Designing an antibody Fv against the bacterial damage-inducible protein DinB

Target sequence: MTISELFLPEFEQEVASTRRTLERVPDDRFDWRPHEKSMTMGALATHVANIPSWARVVIETDAFDVIGPDGKTVRAPEVASREELLKLFEQNVEAARRAIAAASDEELAKAWALRAGEQTLFTAPRFAVLRRMVFNHLIHHRAQLGVYLRLNGIPVPSVYGPSADEA

Starting antibody: VH: QVQLVQSGAEVKKPGASVKVSCKASGYTFTDLYIHWVRQAPGQGLEWMGWIRPKNGVTNYAQKVQGRVTMTADTSTSTAYMDLRSLRSDDTAVYYCARLPSRDTPSVWGQGTTVTVSS VL: DIVMTQTPLSLSVTPGQPASISCKSSQSVLQFMDTKFLYWYLQKPGQPPQLLIYEASNRASGVPDRFSGSGSGTDFTLKISRVEAEDVGIYYCMQSDLTTRTFGQGTKVEIK

The site on DinB centres on Leu114 to Ala124, where two strands and their connecting turn present acidic Glu118 and polar Gln119 and Thr120 beside hydrophobic Leu121 and Phe122. A stretch from Asp65 to Thr73, mostly loop, and the helix residue Arg132 complete it. Antibody residues carry H: or L: for the heavy or light chain and are numbered sequentially along each chain; residues without a prefix belong to DinB.

At the start, H:Tyr33 and H:His35 hold Glu118, while L:Phe32, L:Met33, L:Phe37 and L:Leu98 cover the area around Leu121 and Phe122. Each design adds mutations to the running best, initially the starting antibody. All structures and binding changes here are computed by a model, not measured.

1. What does H:R52K/H:S106D do to the interface? Prediction: it stays about level, and the start remains the running best. In CDR-H2, H:Lys52 keeps the salt bridge that arginine makes with Asp65, suggesting that either positive side chain serves. Position H:106, in CDR-H3, has no lasting contact with DinB as serine or aspartate.

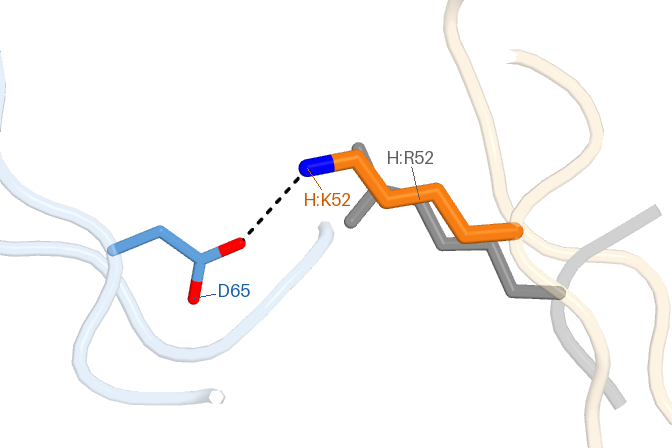
H:R52K beside Asp65, with the old side chain in gray, the new one in orange and the target in blue. Each close-up shows one of several predicted models, with close polar atoms joined by dashes; the text goes by what most predictions agree on, which may be fewer bonds.

2. How does H:H35K/H:V57N/L:F37V fare? Prediction: the modelled interface deteriorates sharply, and the mutations are dropped. Beforehand, H:His35 hydrogen-bonds to Glu118, H:Val57 rests on Pro69, and L:Phe37 lies against Gln119 and Leu121. The variant cannot be placed reliably, so its contacts are unknown. Lysine may miss the geometry of the histidine bond despite its suitable charge, and the other mutations remove nonpolar surface, but their effects cannot be separated.

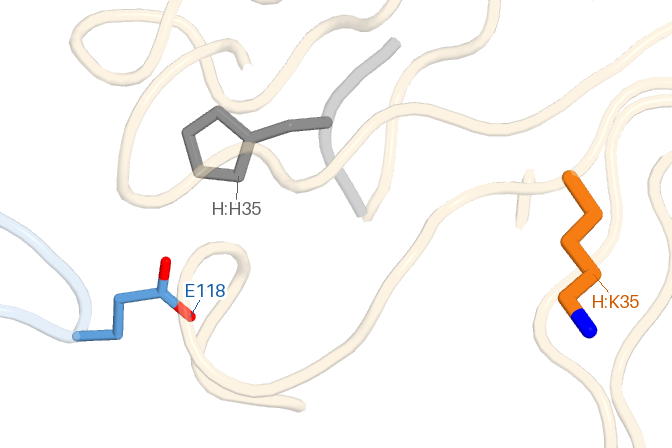
H:H35K next to Glu118, with the variant laid onto the earlier design's pose.

3. What follows from H:L32I/L:F32R/L:R101L? Prediction: this design comes out far behind, leaving the running best unchanged. H:Leu32 and L:Arg101 only graze Glu118 and Gln119, respectively, whereas L:Phe32 in CDR-L1 nestles among Leu114, Leu121 and Phe122. No dependable pose emerges afterwards. Putting a charge into that hydrophobic cluster is a plausible cause, though the other mutations may contribute.

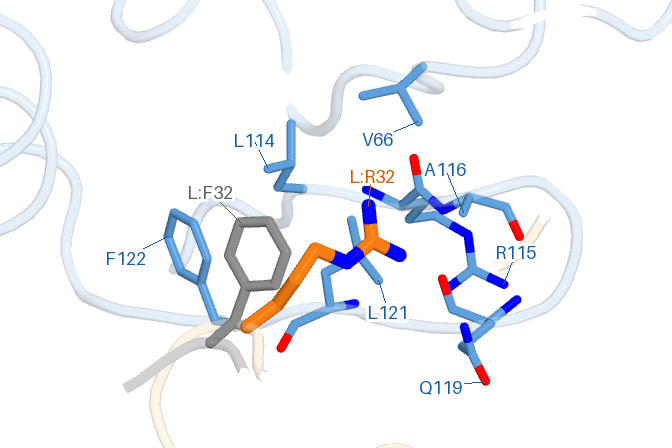
L:F32R superimposed on the earlier design's pose, near target residues including Leu114, Leu121 and Phe122.

4. What is the effect of H:P53A/H:L99F/L:M33W? Prediction: the effect is positive, and all three mutations enter the running best. L:Met33 contacts Phe122, while the broader tryptophan also reaches Ala124 and Arg132. Elsewhere, L:Tyr39 gains a hydrogen bond to Gln119. Position H:53 makes no steady contact, and H:99 only brushes Glu118, both before and after. The wider packing and new bond may help, but no single mutation can take the credit.

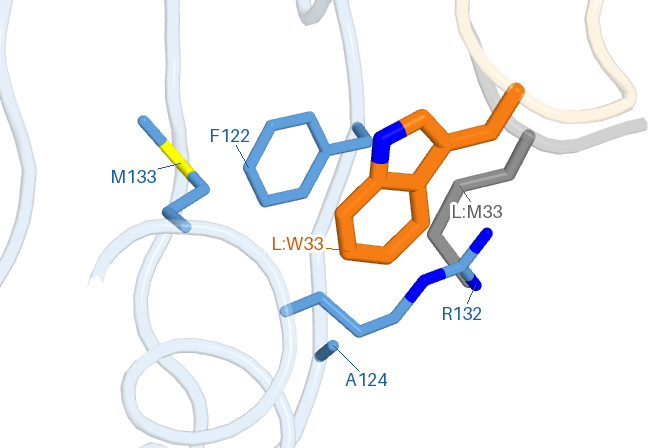
L:M33W with Phe122, Ala124, Arg132 and Met133.

5. Where does H:R98T/L:L30F/L:Y39D lead? Prediction: it is expected to diminish binding greatly, so design 4 stays the running best. Threonine cannot reproduce the salt bridge from H:Arg98 to Glu118, and aspartate is probably too short to replace the bond from L:Tyr39 to Gln119. L:Leu30 originally just skims Gln119 and Leu121. The shift toward negative charge near Glu118 may also hurt, but without a trustworthy pose this remains an inference.

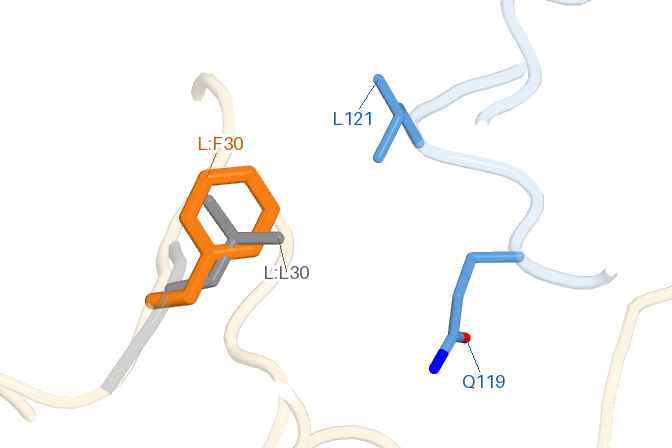
L:L30F beside Gln119 and Leu121.

6. What happens with H:F99K alone? Prediction: the modelled interface deteriorates, and phenylalanine stays. In CDR-H3, lysine lies against Glu118, which the ring hardly reaches, and H:Asn59 gains a hydrogen bond to the Gly71 backbone. These added contacts do not explain the loss. One possibility is that lysine pays to shed water without forming a salt bridge in return.

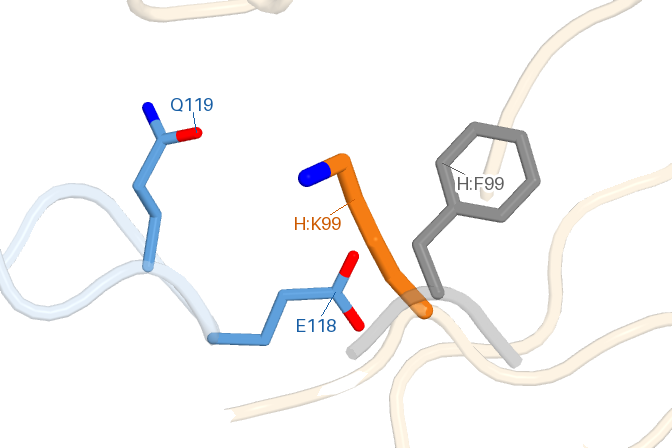
H:F99K near Glu118 and Gln119.

7. How does L:F32Y/L:W33M compare? Prediction: it roughly ties with design 4 and is not carried forward. L:Tyr32 meets Leu114, Leu121 and Phe122 just as phenylalanine does. Methionine at L:33 gives up Ala124 but retains Phe122 and Arg132. Unless the two mutations offset each other, tryptophan is unlikely to be the whole reason for the gain in design 4.

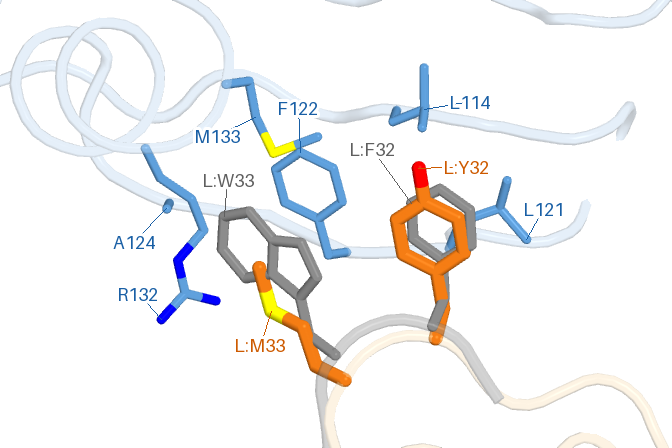
L:F32Y/L:W33M with Leu114, Leu121, Phe122, Ala124, Arg132 and Met133.

8. What comes of H:L32T/L:L98Y? Prediction: the effect is about neutral, and design 4 holds its place. In CDR-L3, L:Tyr98 keeps leucine's contacts with Thr73 and Leu121 and adds Val66. Meanwhile, H:Thr32 loses a faint contact with Glu118, and H:Arg52 sits close to Arg115, another positive charge. Extra packing and repulsion may cancel, or each may matter little.

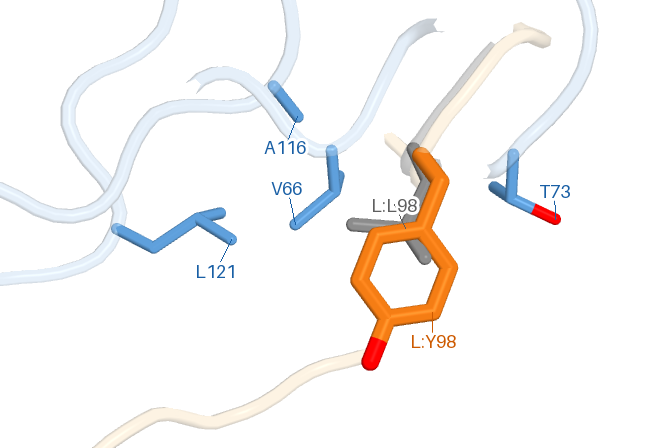
L:L98Y among Val66, Thr73, Ala116 and Leu121.

9. What does L:W33F change? Prediction: the modelled interface is about as good as before, and the running best keeps tryptophan. The smaller ring still lies against Phe122 and Arg132 but no longer reaches Ala124. Together with design 7, this suggests that the Ala124 contact is dispensable and that several large nonpolar side chains fit here.

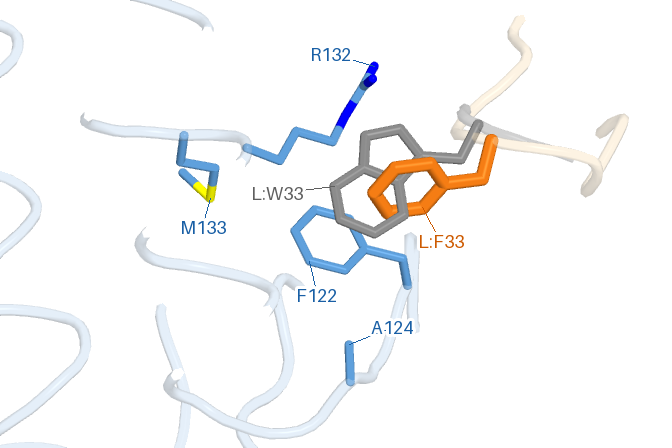
L:W33F facing Phe122, Ala124, Arg132 and Met133.

10. How does the interface respond to L:W33V/L:S96T? Prediction: the effect is strongly negative, and neither mutation is kept. In the running best, L:Trp33 spans Phe122, Ala124 and Arg132, and L:Ser96 in CDR-L3 hydrogen-bonds to Gln119. The variant finds no convincing position on DinB. Valine may be too short to cover Phe122, or threonine's extra methyl group may crowd the bond to Gln119; this pair cannot tell us which.

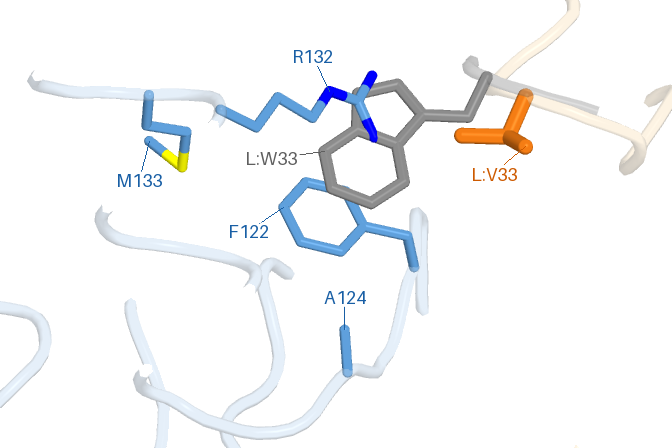
L:W33V alongside Phe122, Ala124, Arg132 and Met133.

11. What about L:L98S by itself? Prediction: it comes out far behind, so leucine stays. L:Leu98 touches both Thr73 and Leu121, linking the two main stretches of the site, and with serine the pose becomes uncertain. Since tyrosine is tolerated in design 8, the likely requirement is enough bulk and nonpolar surface to fill this space, which a small polar side chain lacks.

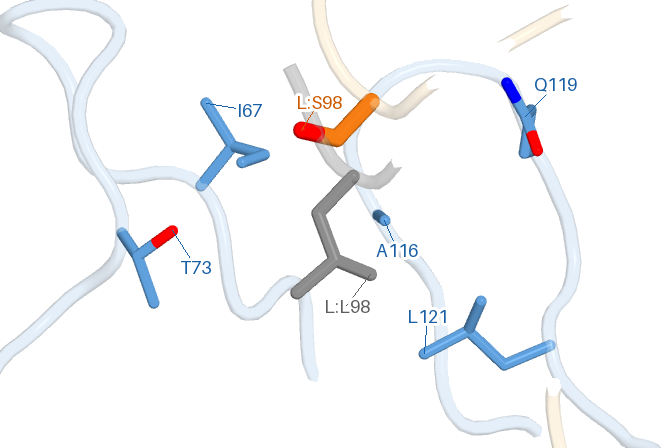
L:L98S with Ile67, Thr73, Ala116, Gln119 and Leu121.

12. What does H:V57F bring? Prediction: it is expected to diminish binding and is set aside. In design 4, this CDR-H2 valine rests against Pro69 and Asp70, whereas phenylalanine contacts only Pro69. The compact side chain seems to fit the loop better, so added hydrophobic bulk need not mean added packing.

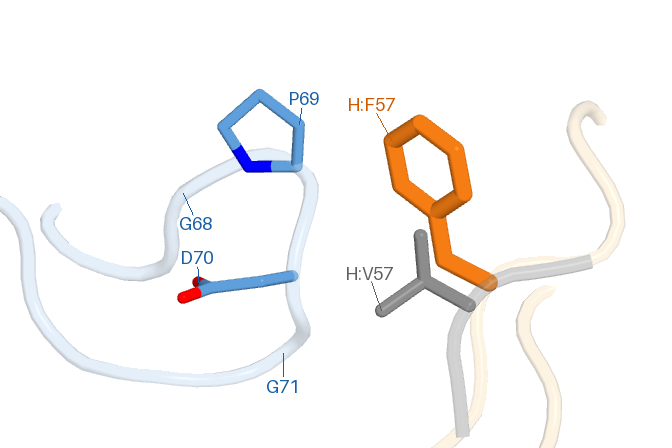
H:V57F beside Gly68, Pro69, Asp70 and Gly71.

13. How does H:S101D turn out? Prediction: the modelled interface improves, making this the running best. The CDR-H3 serine only brushes Glu118, Gln119 and Thr120. Aspartate settles against Gln119 and Thr120 and hydrogen-bonds to both the backbone and side chain of Thr120. Its longer reach and carboxylate oxygens probably explain the gain, which comes even though L:Tyr39 loses its bond to Gln119.

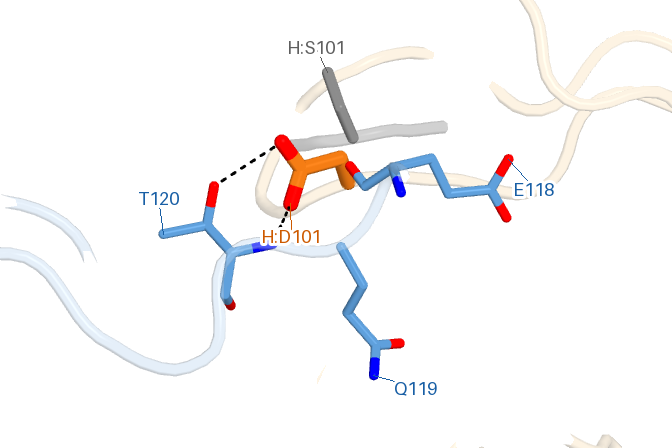
H:S101D next to Glu118, Gln119 and Thr120.

14. What results from L:F32I/L:D97H? Prediction: the pair is expected to boost binding, and both mutations join the running best. L:Ile32 lets go of Leu114 but keeps Leu121 and Phe122, while L:His97 loses aspartate's slight contact with Gln119. Elsewhere, L:Tyr39 regains its bond to Gln119, and L:Thr99 comes to rest on Ile67. The benefit may lie in a small resettling of the light chain, although neither mutation is tested alone.

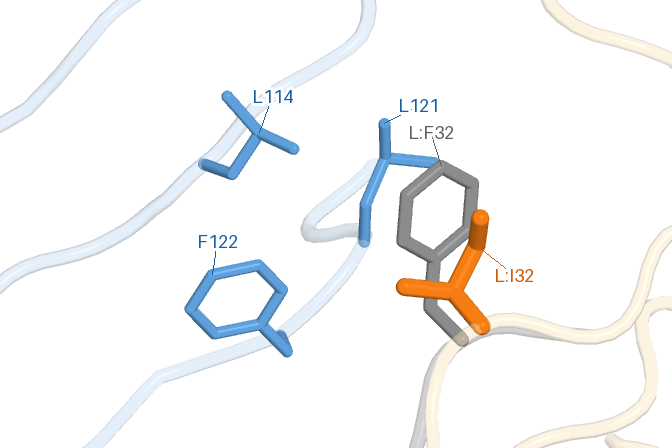
L:F32I with Leu114, Leu121 and Phe122.

15. Where does H:F99I/H:P100A/L:F37N leave the design? Prediction: it falls far behind design 14 and is discarded, with no reliable pose to inspect. Beforehand, H:Phe99 and H:Pro100 make only glancing contact with Glu118 and Gln119, respectively, while L:Phe37 covers Gln119 and Leu121. Losing that ring is a feature shared with design 2, which makes it a suspect, but replacing proline could also loosen CDR-H3.

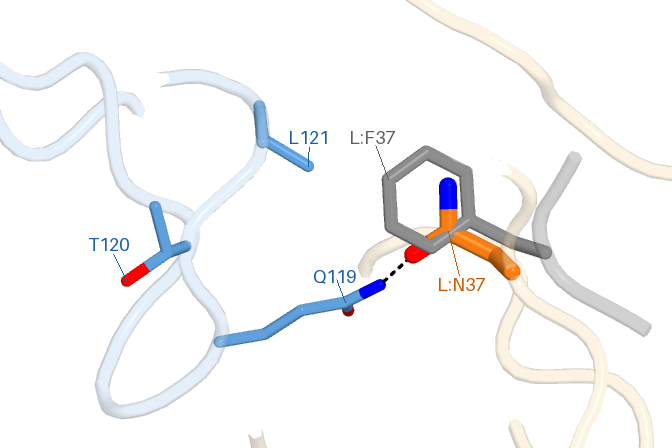
L:F37N near Gln119, Thr120 and Leu121.

The overall best is design 14, which comes out far ahead of the start in the prediction and has a confidently modelled interface. It carries H:P53A/H:L99F/H:S101D/L:F32I/L:M33W/L:D97H.

Final sequence: VH: QVQLVQSGAEVKKPGASVKVSCKASGYTFTDLYIHWVRQAPGQGLEWMGWIRAKNGVTNYAQKVQGRVTMTADTSTSTAYMDLRSLRSDDTAVYYCARFPDRDTPSVWGQGTTVTVSS VL: DIVMTQTPLSLSVTPGQPASISCKSSQSVLQIWDTKFLYWYLQKPGQPPQLLIYEASNRASGVPDRFSGSGSGTDFTLKISRVEAEDVGIYYCMQSHLTTRTFGQGTKVEIK

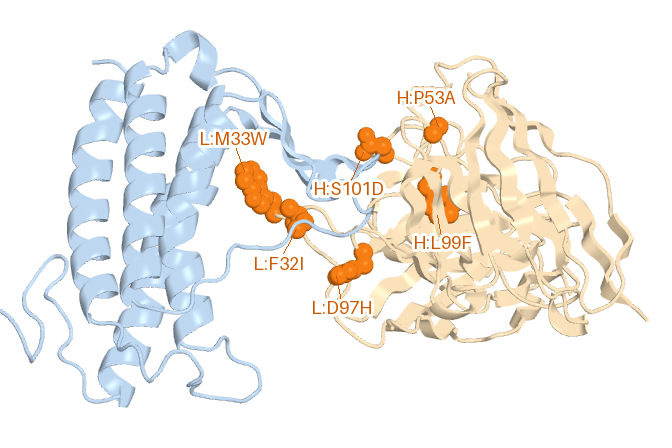
The whole final complex, with DinB in pale blue, the antibody in pale orange and the side chains that differ from the start as orange spheres.

So what does DinB want from a binder? The predictions favor a hydrophobic cover over Leu121 and Phe122. That means isoleucine or an aromatic ring at L:32, a large nonpolar residue such as tryptophan, phenylalanine or methionine at L:33, phenylalanine at L:37, and leucine or tyrosine at L:98. Alongside, H:Trp50 and L:Thr99 rest on Ile67.

They also favor well-placed polar partners for Glu118 to Thr120. In the final model, Glu118 lies against H:Tyr33, hydrogen-bonds with H:His35 and forms a salt bridge with L:Arg101, while Gln119 bonds with L:Tyr39 and L:Ser96. Aspartate at H:101 is the one gain traced to a single mutation: it bonds to Thr120 and, in the final complex, also pairs with Arg115, while H:Arg102 leans on Thr120.

The clearest things to avoid are serine at L:98 and, less severely, lysine at H:99 and phenylalanine at H:57. More tentatively, because these mutations come only in combinations, the predictions disfavor arginine at L:32, small side chains at L:33 or L:37, and replacing the polar partners of Glu118 and Gln119.